# Editing a nanobody against a bacterial heavy metal sensor kinase

The target is a bacterial heavy metal sensor signal transduction histidine kinase.

Target sequence, possibly a single domain: MKELPIIWQRLVDSQGRTCNRCSTTYESLQEAVAKLEEALRPLDIEIKFETREIDRESFKADPSQSNRVWIADKPIEDWLGASIASSPCCSVCGDSECRTLELGSDVFEVIPPNLVIRAVLVAASQLIGSGRESSNSKPKSCSD

Starting nanobody, numbered sequentially rather than by an antibody scheme: EVQLVESGGGLVQAGGSLRLSCVASGINISHNLVAWYRQPPGNERDWVATILDGRTYYADSVKGRFTVSRDNAKNTLYLQMNSLEPEDTATYYCWDLFYTIWGQGTLVTVSS

Every structure and outcome here is a computed prediction, not a measurement.

## Mutant 1: N32->H

Applied to this binder, N32->H is predicted to be very detrimental to binding. In the starting design, our first baseline, this CDR1 asparagine only grazes target L121. With histidine, the nanobody cannot be placed reliably on the target, a result that so faint a contact does not explain.

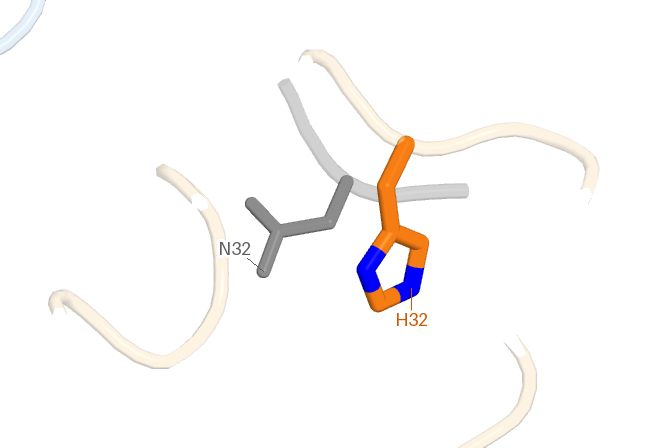
N32->H, with the old side chain gray and the new one orange; target residues, blue in close-ups, are too distant to appear here. Here and below, any dashes link polar atoms that lie close in one sampled model; a bond that most other predictions lack is treated as absent in the text.

## Mutant 2: L52->I

The L52->I substitution sharply reduces predicted affinity. In the baseline, L52 of CDR2 rests against target L43 and L121, whereas the mutant has no convincing binding mode. Isoleucine is just as greasy but branches closer to the backbone, which suggests that shape matters here.

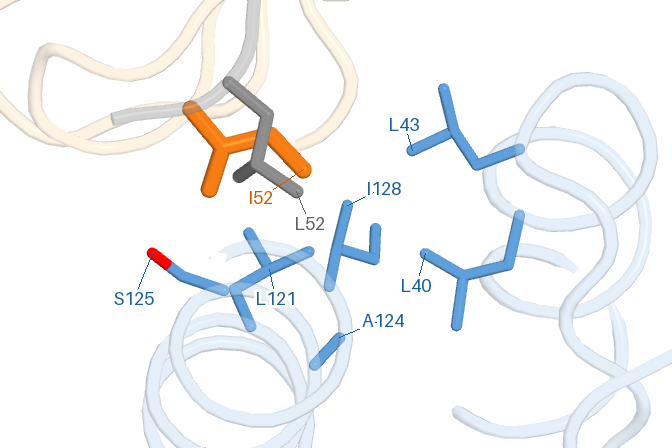
L52->I among target L40, L43, L121 and I128.

## Mutant 3: L97->D

If the binder is given L97->D, it will likely bind far worse. L97 of CDR3 nestles among target K35, A39, I117 and L121, and with aspartate no dependable complex forms. The probable cause is the cost of burying a charge against a mostly nonpolar patch, even with a lysine nearby.

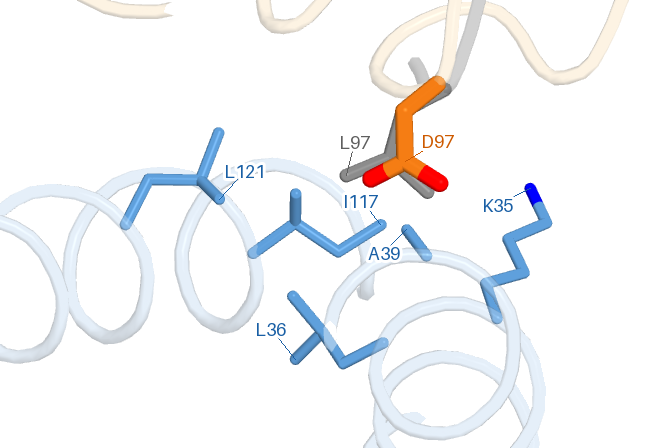
L97->D overlaid on the baseline pose, near target K35, A39, I117 and L121.

## Mutant 4: L52->I, R55->D, F98->W

Taken together, L52->I, R55->D and F98->W appear to strongly disfavor binding in the model, which finds no clear placement. Aspartate could relieve the repulsion between R55 of CDR2 and target R132, while tryptophan adds bulk where F98 of CDR3 meets target N114, I117 and R118. Neither can be judged, since L52->I is already damaging alone.

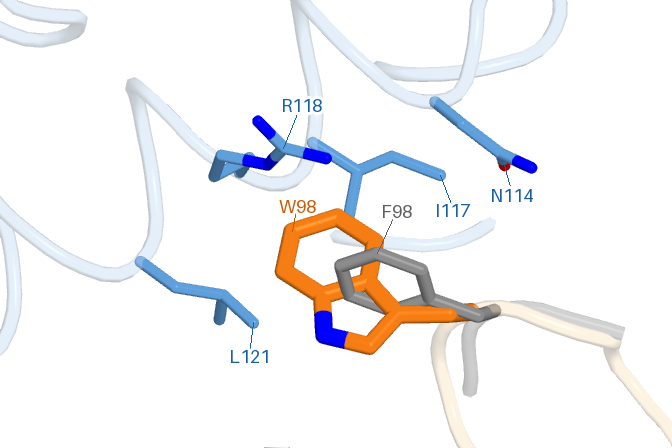
F98->W overlaid on the baseline pose, near target N114, I117 and R118.

## Mutant 5: D53->Q

In this binder, D53->Q is predicted to benefit binding. D53 of CDR2 hydrogen-bonds to target S125. Glutamine gives up that bond but lies against target L121, V122 and S125, perhaps because a longer, neutral side chain better suits this partly hydrophobic helix.

The nanobody also shifts, bringing its framework W47 onto target L43 and its L52 onto target A124 and S125. This mutant becomes the baseline.

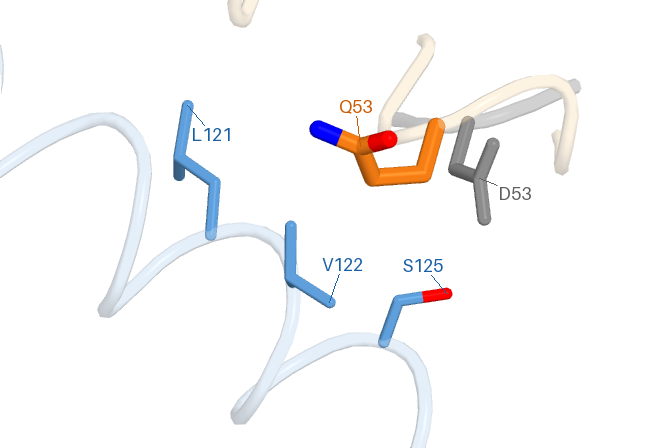
D53->Q beside target L121, V122 and S125.

## Mutant 6: L33->H, L52->P, Y57->M

The L33->H, L52->P and Y57->M substitutions greatly reduce predicted affinity and leave the docking uncertain. In the baseline, L33 of CDR1 covers target A39 and L121, binder L52 also meets L121, and Y57 of CDR2 covers target L43 and I128. Histidine adds polarity to a greasy contact and proline may distort CDR2, but the effects cannot be separated.

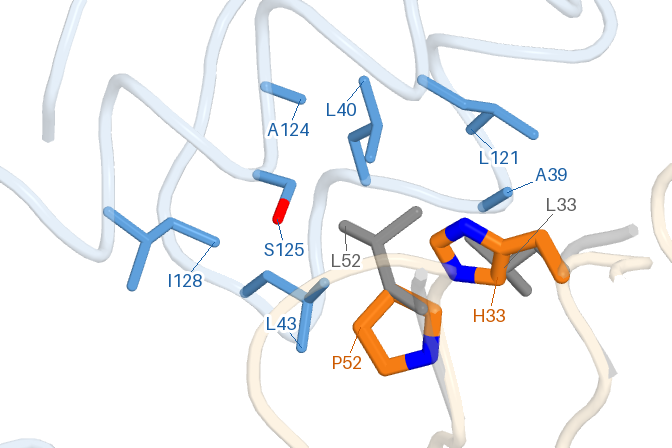
L33->H and L52->P overlaid on the baseline pose, near target A39, L43 and L121.

## Mutant 7: L33->S, R55->P, Y57->D

Given L33->S, R55->P and Y57->D, the binder is expected to bind far worse, and no credible complex emerges. Small polar groups replace the side chains covering target A39, L121, L43 and I128, plausibly sacrificing hydrophobic contact. Proline also constrains the backbone where binder R55 touches target G129.

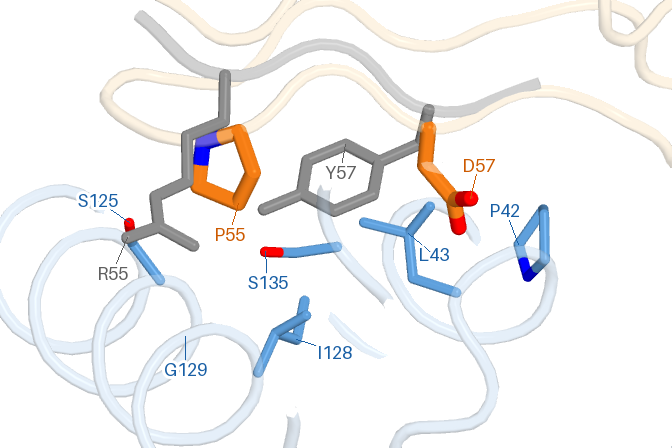
R55->P and Y57->D overlaid on the baseline pose, near target L43, I128 and G129.

## Mutant 8: F98->V

Taken on its own, F98->V appears to disfavor binding in the model. Binder F98 leans on target N114 and I117, and its backbone hydrogen-bonds to target K35. Valine loses that bond and only brushes I117, so in this setting the smaller side chain seems to give up contact without compensation.

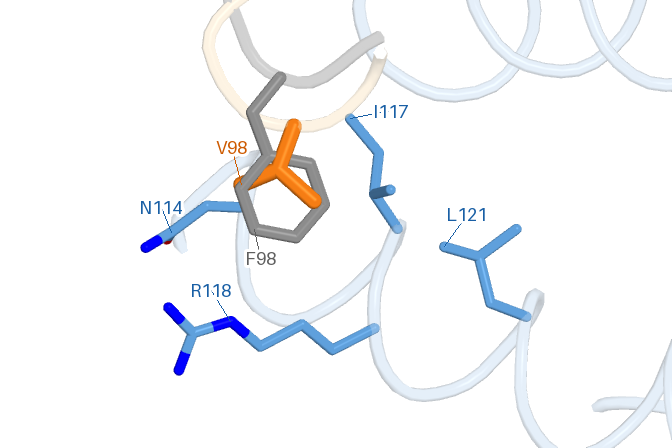
F98->V beside target N114, I117, R118 and L121.

## Mutant 9: Y57->G, L97->W, F98->K

Applied to the baseline, Y57->G, L97->W and F98->K are predicted to be very detrimental, leaving no trustworthy placement. Glycine removes the ring covering target L43 and I128, tryptophan may overfill the space between target A39, I117 and L121, and lysine brings a positive charge near target R118. Any of these could contribute.

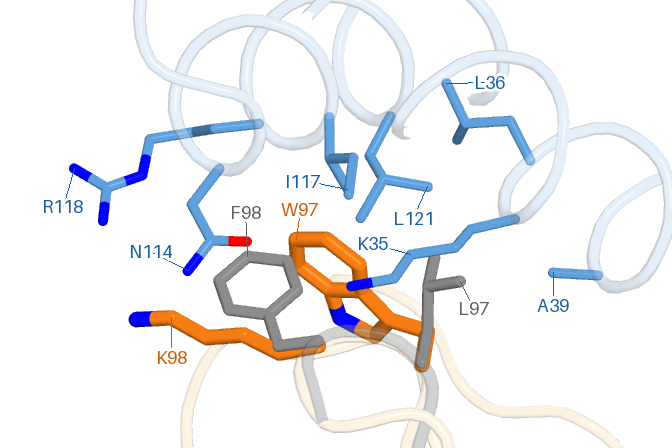
L97->W and F98->K overlaid on the baseline pose, near target K35, A39, I117 and R118.

## Mutant 10: V34->L, R55->Y, F98->V

The V34->L, R55->Y and F98->V substitutions greatly reduce modelled affinity. The nanobody moves, and its residue 55 trades target G129 for R118. Binder position 34 has no lasting target contact before or after, and V98 keeps none of the phenylalanine's contacts.

Binder W47 also loses target L43, and L52 loses target A124 and S125. The tyrosine's new contact apparently cannot offset these losses.

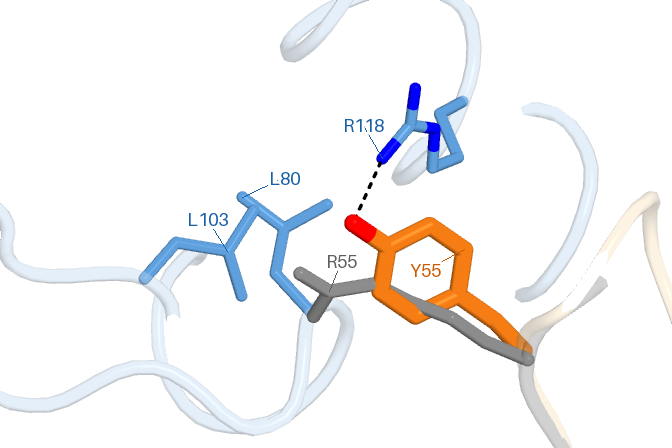
R55->Y with the baseline overlaid on the mutant's pose, near target L80, L103 and R118.

## Mutant 11: L52->S, R55->N, F98->Y

With L52->S, R55->N and F98->Y, the binder is expected to bind far worse, and its position is unresolved. Serine removes the hydrophobic bulk facing target L121, A124 and S125, a reasonable suspect given how sensitive binder position 52 is. The charge lost beside target G129 and the hydroxyl added near target N114 are not tested separately.

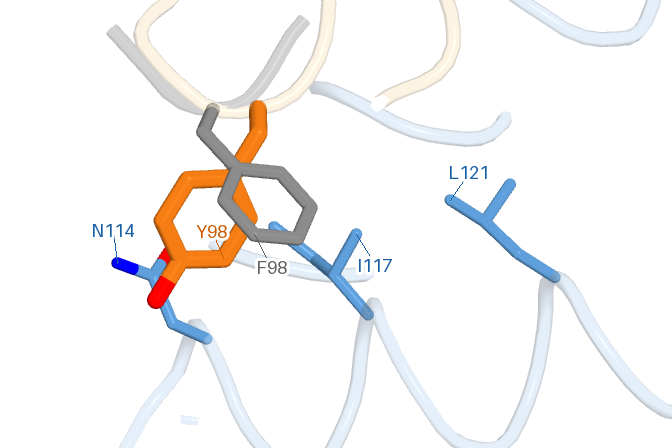
F98->Y overlaid on the baseline pose, near target N114, I117 and L121.

## Mutant 12: T100->K

On its own, T100->K appears to strongly disfavor binding in the prediction. T100 of CDR3 sits against target K35, and the lysine version finds no reliable fit. Repulsion between the two positive side chains is a likely explanation.

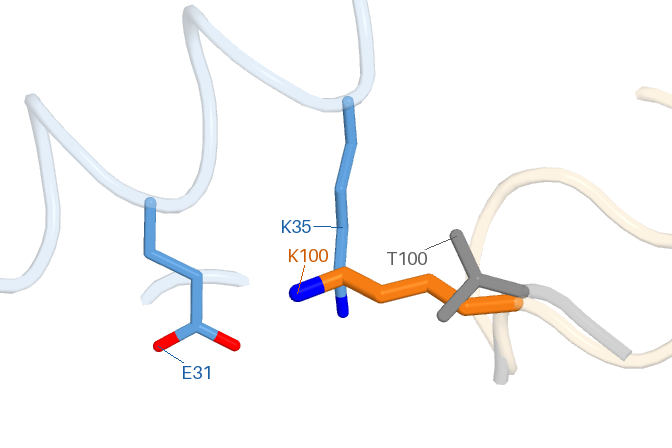
T100->K overlaid on the baseline pose, near target E31 and K35.

## Mutant 13: Y57->A, F98->V, Y99->D

Applied together, Y57->A, F98->V and Y99->D are predicted to benefit binding. Binder A57 lets go of target I128 and only skims L43. V98 loses the packing against target N114 and I117 but this time keeps the backbone hydrogen bond to K35. Binder position 99 has no persistent contact in either form.

The pose adjusts so that binder H31 reaches target R118 and binder L97 reaches target L36. That repositioning may explain why F98->V, unfavorable alone, is acceptable here, though no single edit can take the credit. All three join the baseline.

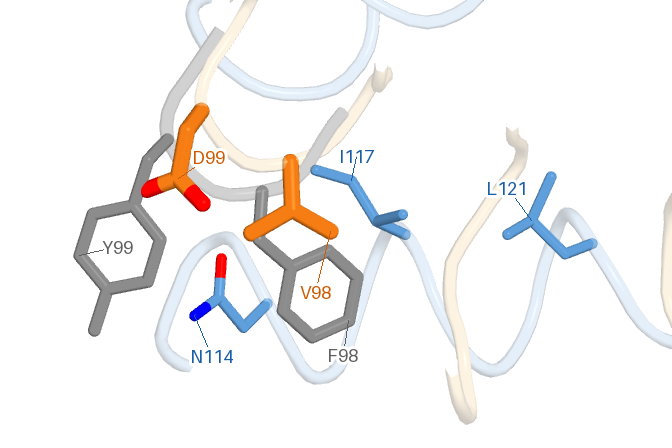
F98->V and Y99->D with target N114, I117 and L121.

## Mutant 14: H31->N, N32->D, R55->N

The H31->N, N32->D and R55->N substitutions enhance predicted affinity. In CDR1, residue 31 leaves target R118, and both N31 and D32 merely graze target L121. Binder residue 55 moves from target S125 to I128.

As the nanobody resettles, its L52 exchanges target A124 and S125 for L43, its W47 loses L43, and its A57 and V98 gain target P42 and R118, respectively. A less positive binder may suit a surface bearing R118 and R132, but the edits are not isolated. All three are carried forward.

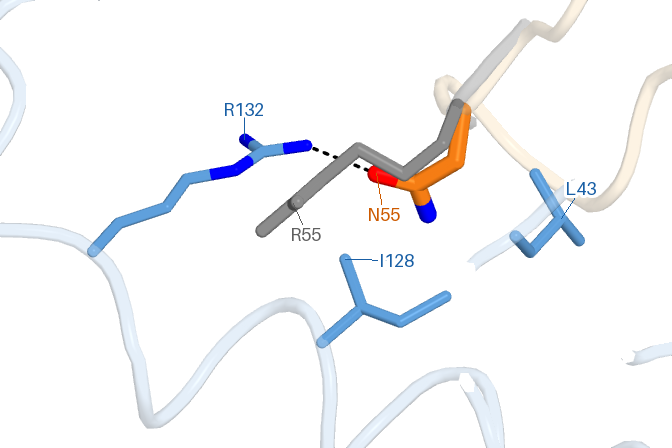
R55->N with the earlier binder overlaid on the mutant's pose, near target L43, I128 and R132.

## Mutant 15: L52->N, L97->V, T100->P

If the binder is given L52->N, L97->V and T100->P, it is expected to bind far worse, with no well-defined complex. Asparagine puts a polar group against target L43 and L121, and valine shortens the reach toward target A39 and I117. Proline probably forfeits the threonine's hydrogen bond to target K35. Each could share the blame.

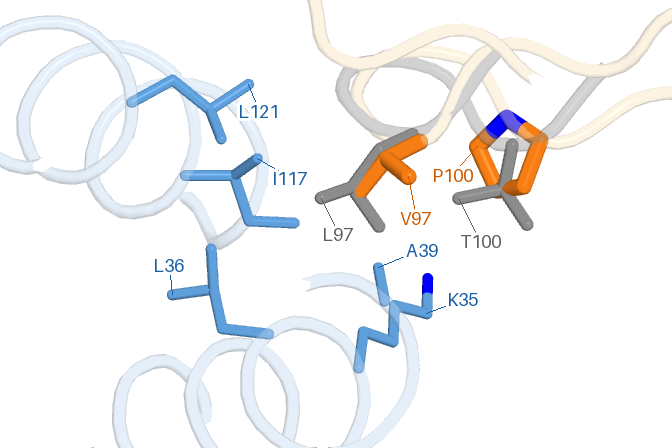
L97->V and T100->P overlaid on the baseline pose, near target K35, A39 and I117.

## Mutant 16: L52->Y, A57->P, L97->Q

As a set, L52->Y, A57->P and L97->Q appear to strongly disfavor binding in the model, which cannot settle on an arrangement. Two leucines that meet target L121 give way to a bulky ring and a polar amide, probably spoiling the hydrophobic fit. The effect of a proline next to target P42 is unclear.

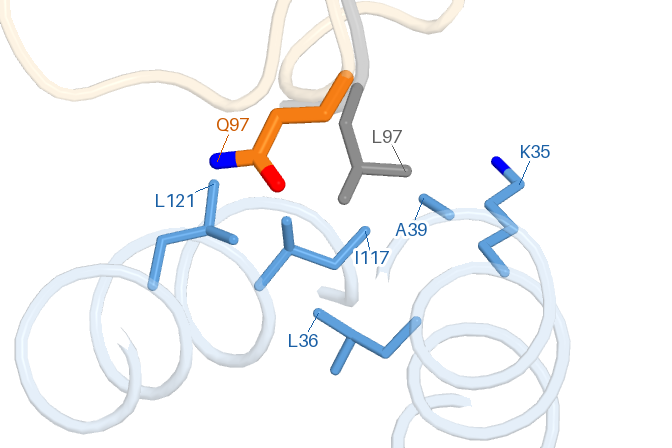
L97->Q overlaid on the baseline pose, near target K35, A39, I117 and L121.

## Mutant 17: N55->T

Applied to this binder, N55->T is predicted to be roughly neutral for binding. Threonine keeps the asparagine's contact with target I128 and adds a hydrogen bond to target R132. A bond to a loop arginine may gain little in competition with water. The baseline keeps N55.

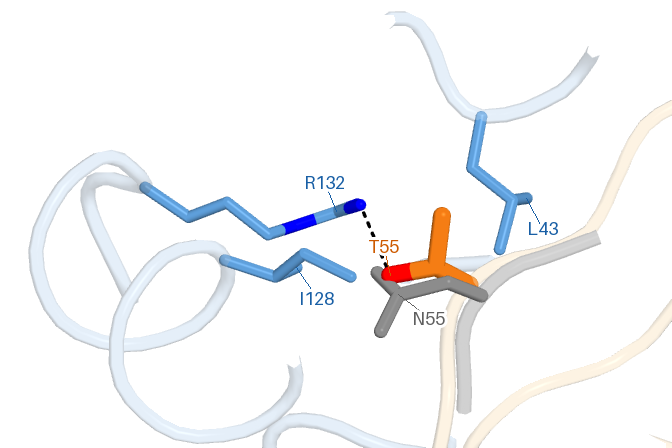
N55->T beside target L43, I128 and R132.

## The resulting design

The best design is mutant 14, which carries H31->N, N32->D, D53->Q, R55->N, Y57->A, F98->V and Y99->D. It is predicted to bind far better than the starting nanobody, with a confidently modelled interface.

Final sequence: EVQLVESGGGLVQAGGSLRLSCVASGINISNDLVAWYRQPPGNERDWVATILQGNTAYADSVKGRFTVSRDNAKNTLYLQMNSLEPEDTATYYCWDLVDTIWGQGTLVTVSS

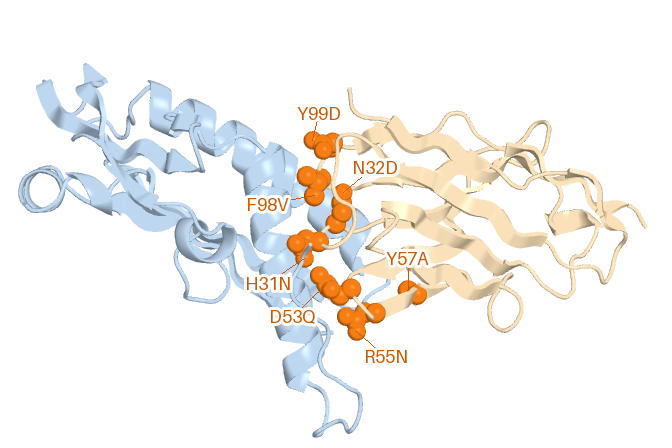
The final complex, with the target pale blue, the binder pale orange and the side chains that differ from the start as orange spheres.

## What this target wants from a binder

The predictions favor a hydrophobic core in which binder L33, L52 and L97 cover target A39, L43, I117 and L121, flanked by binder W47, T50 and W95. The case for leucine is clearest at 52, where even isoleucine fares badly, and at 97, where aspartate alone does. L33 is only ever changed alongside other residues.

Around that core, they favor neutral polar side chains on the binder: glutamine at 53 against target S125, asparagine or threonine at 55 against target I128, and threonine at 100 bonded to target K35. Small side chains at binder positions 57 and 98, asparagine at 31 and aspartates at 32 and 99 are supported only in combination.

They argue against histidine at binder position 32, lysine facing target K35, shrinking binder F98 on its own, and making the core leucines polar, charged or differently shaped.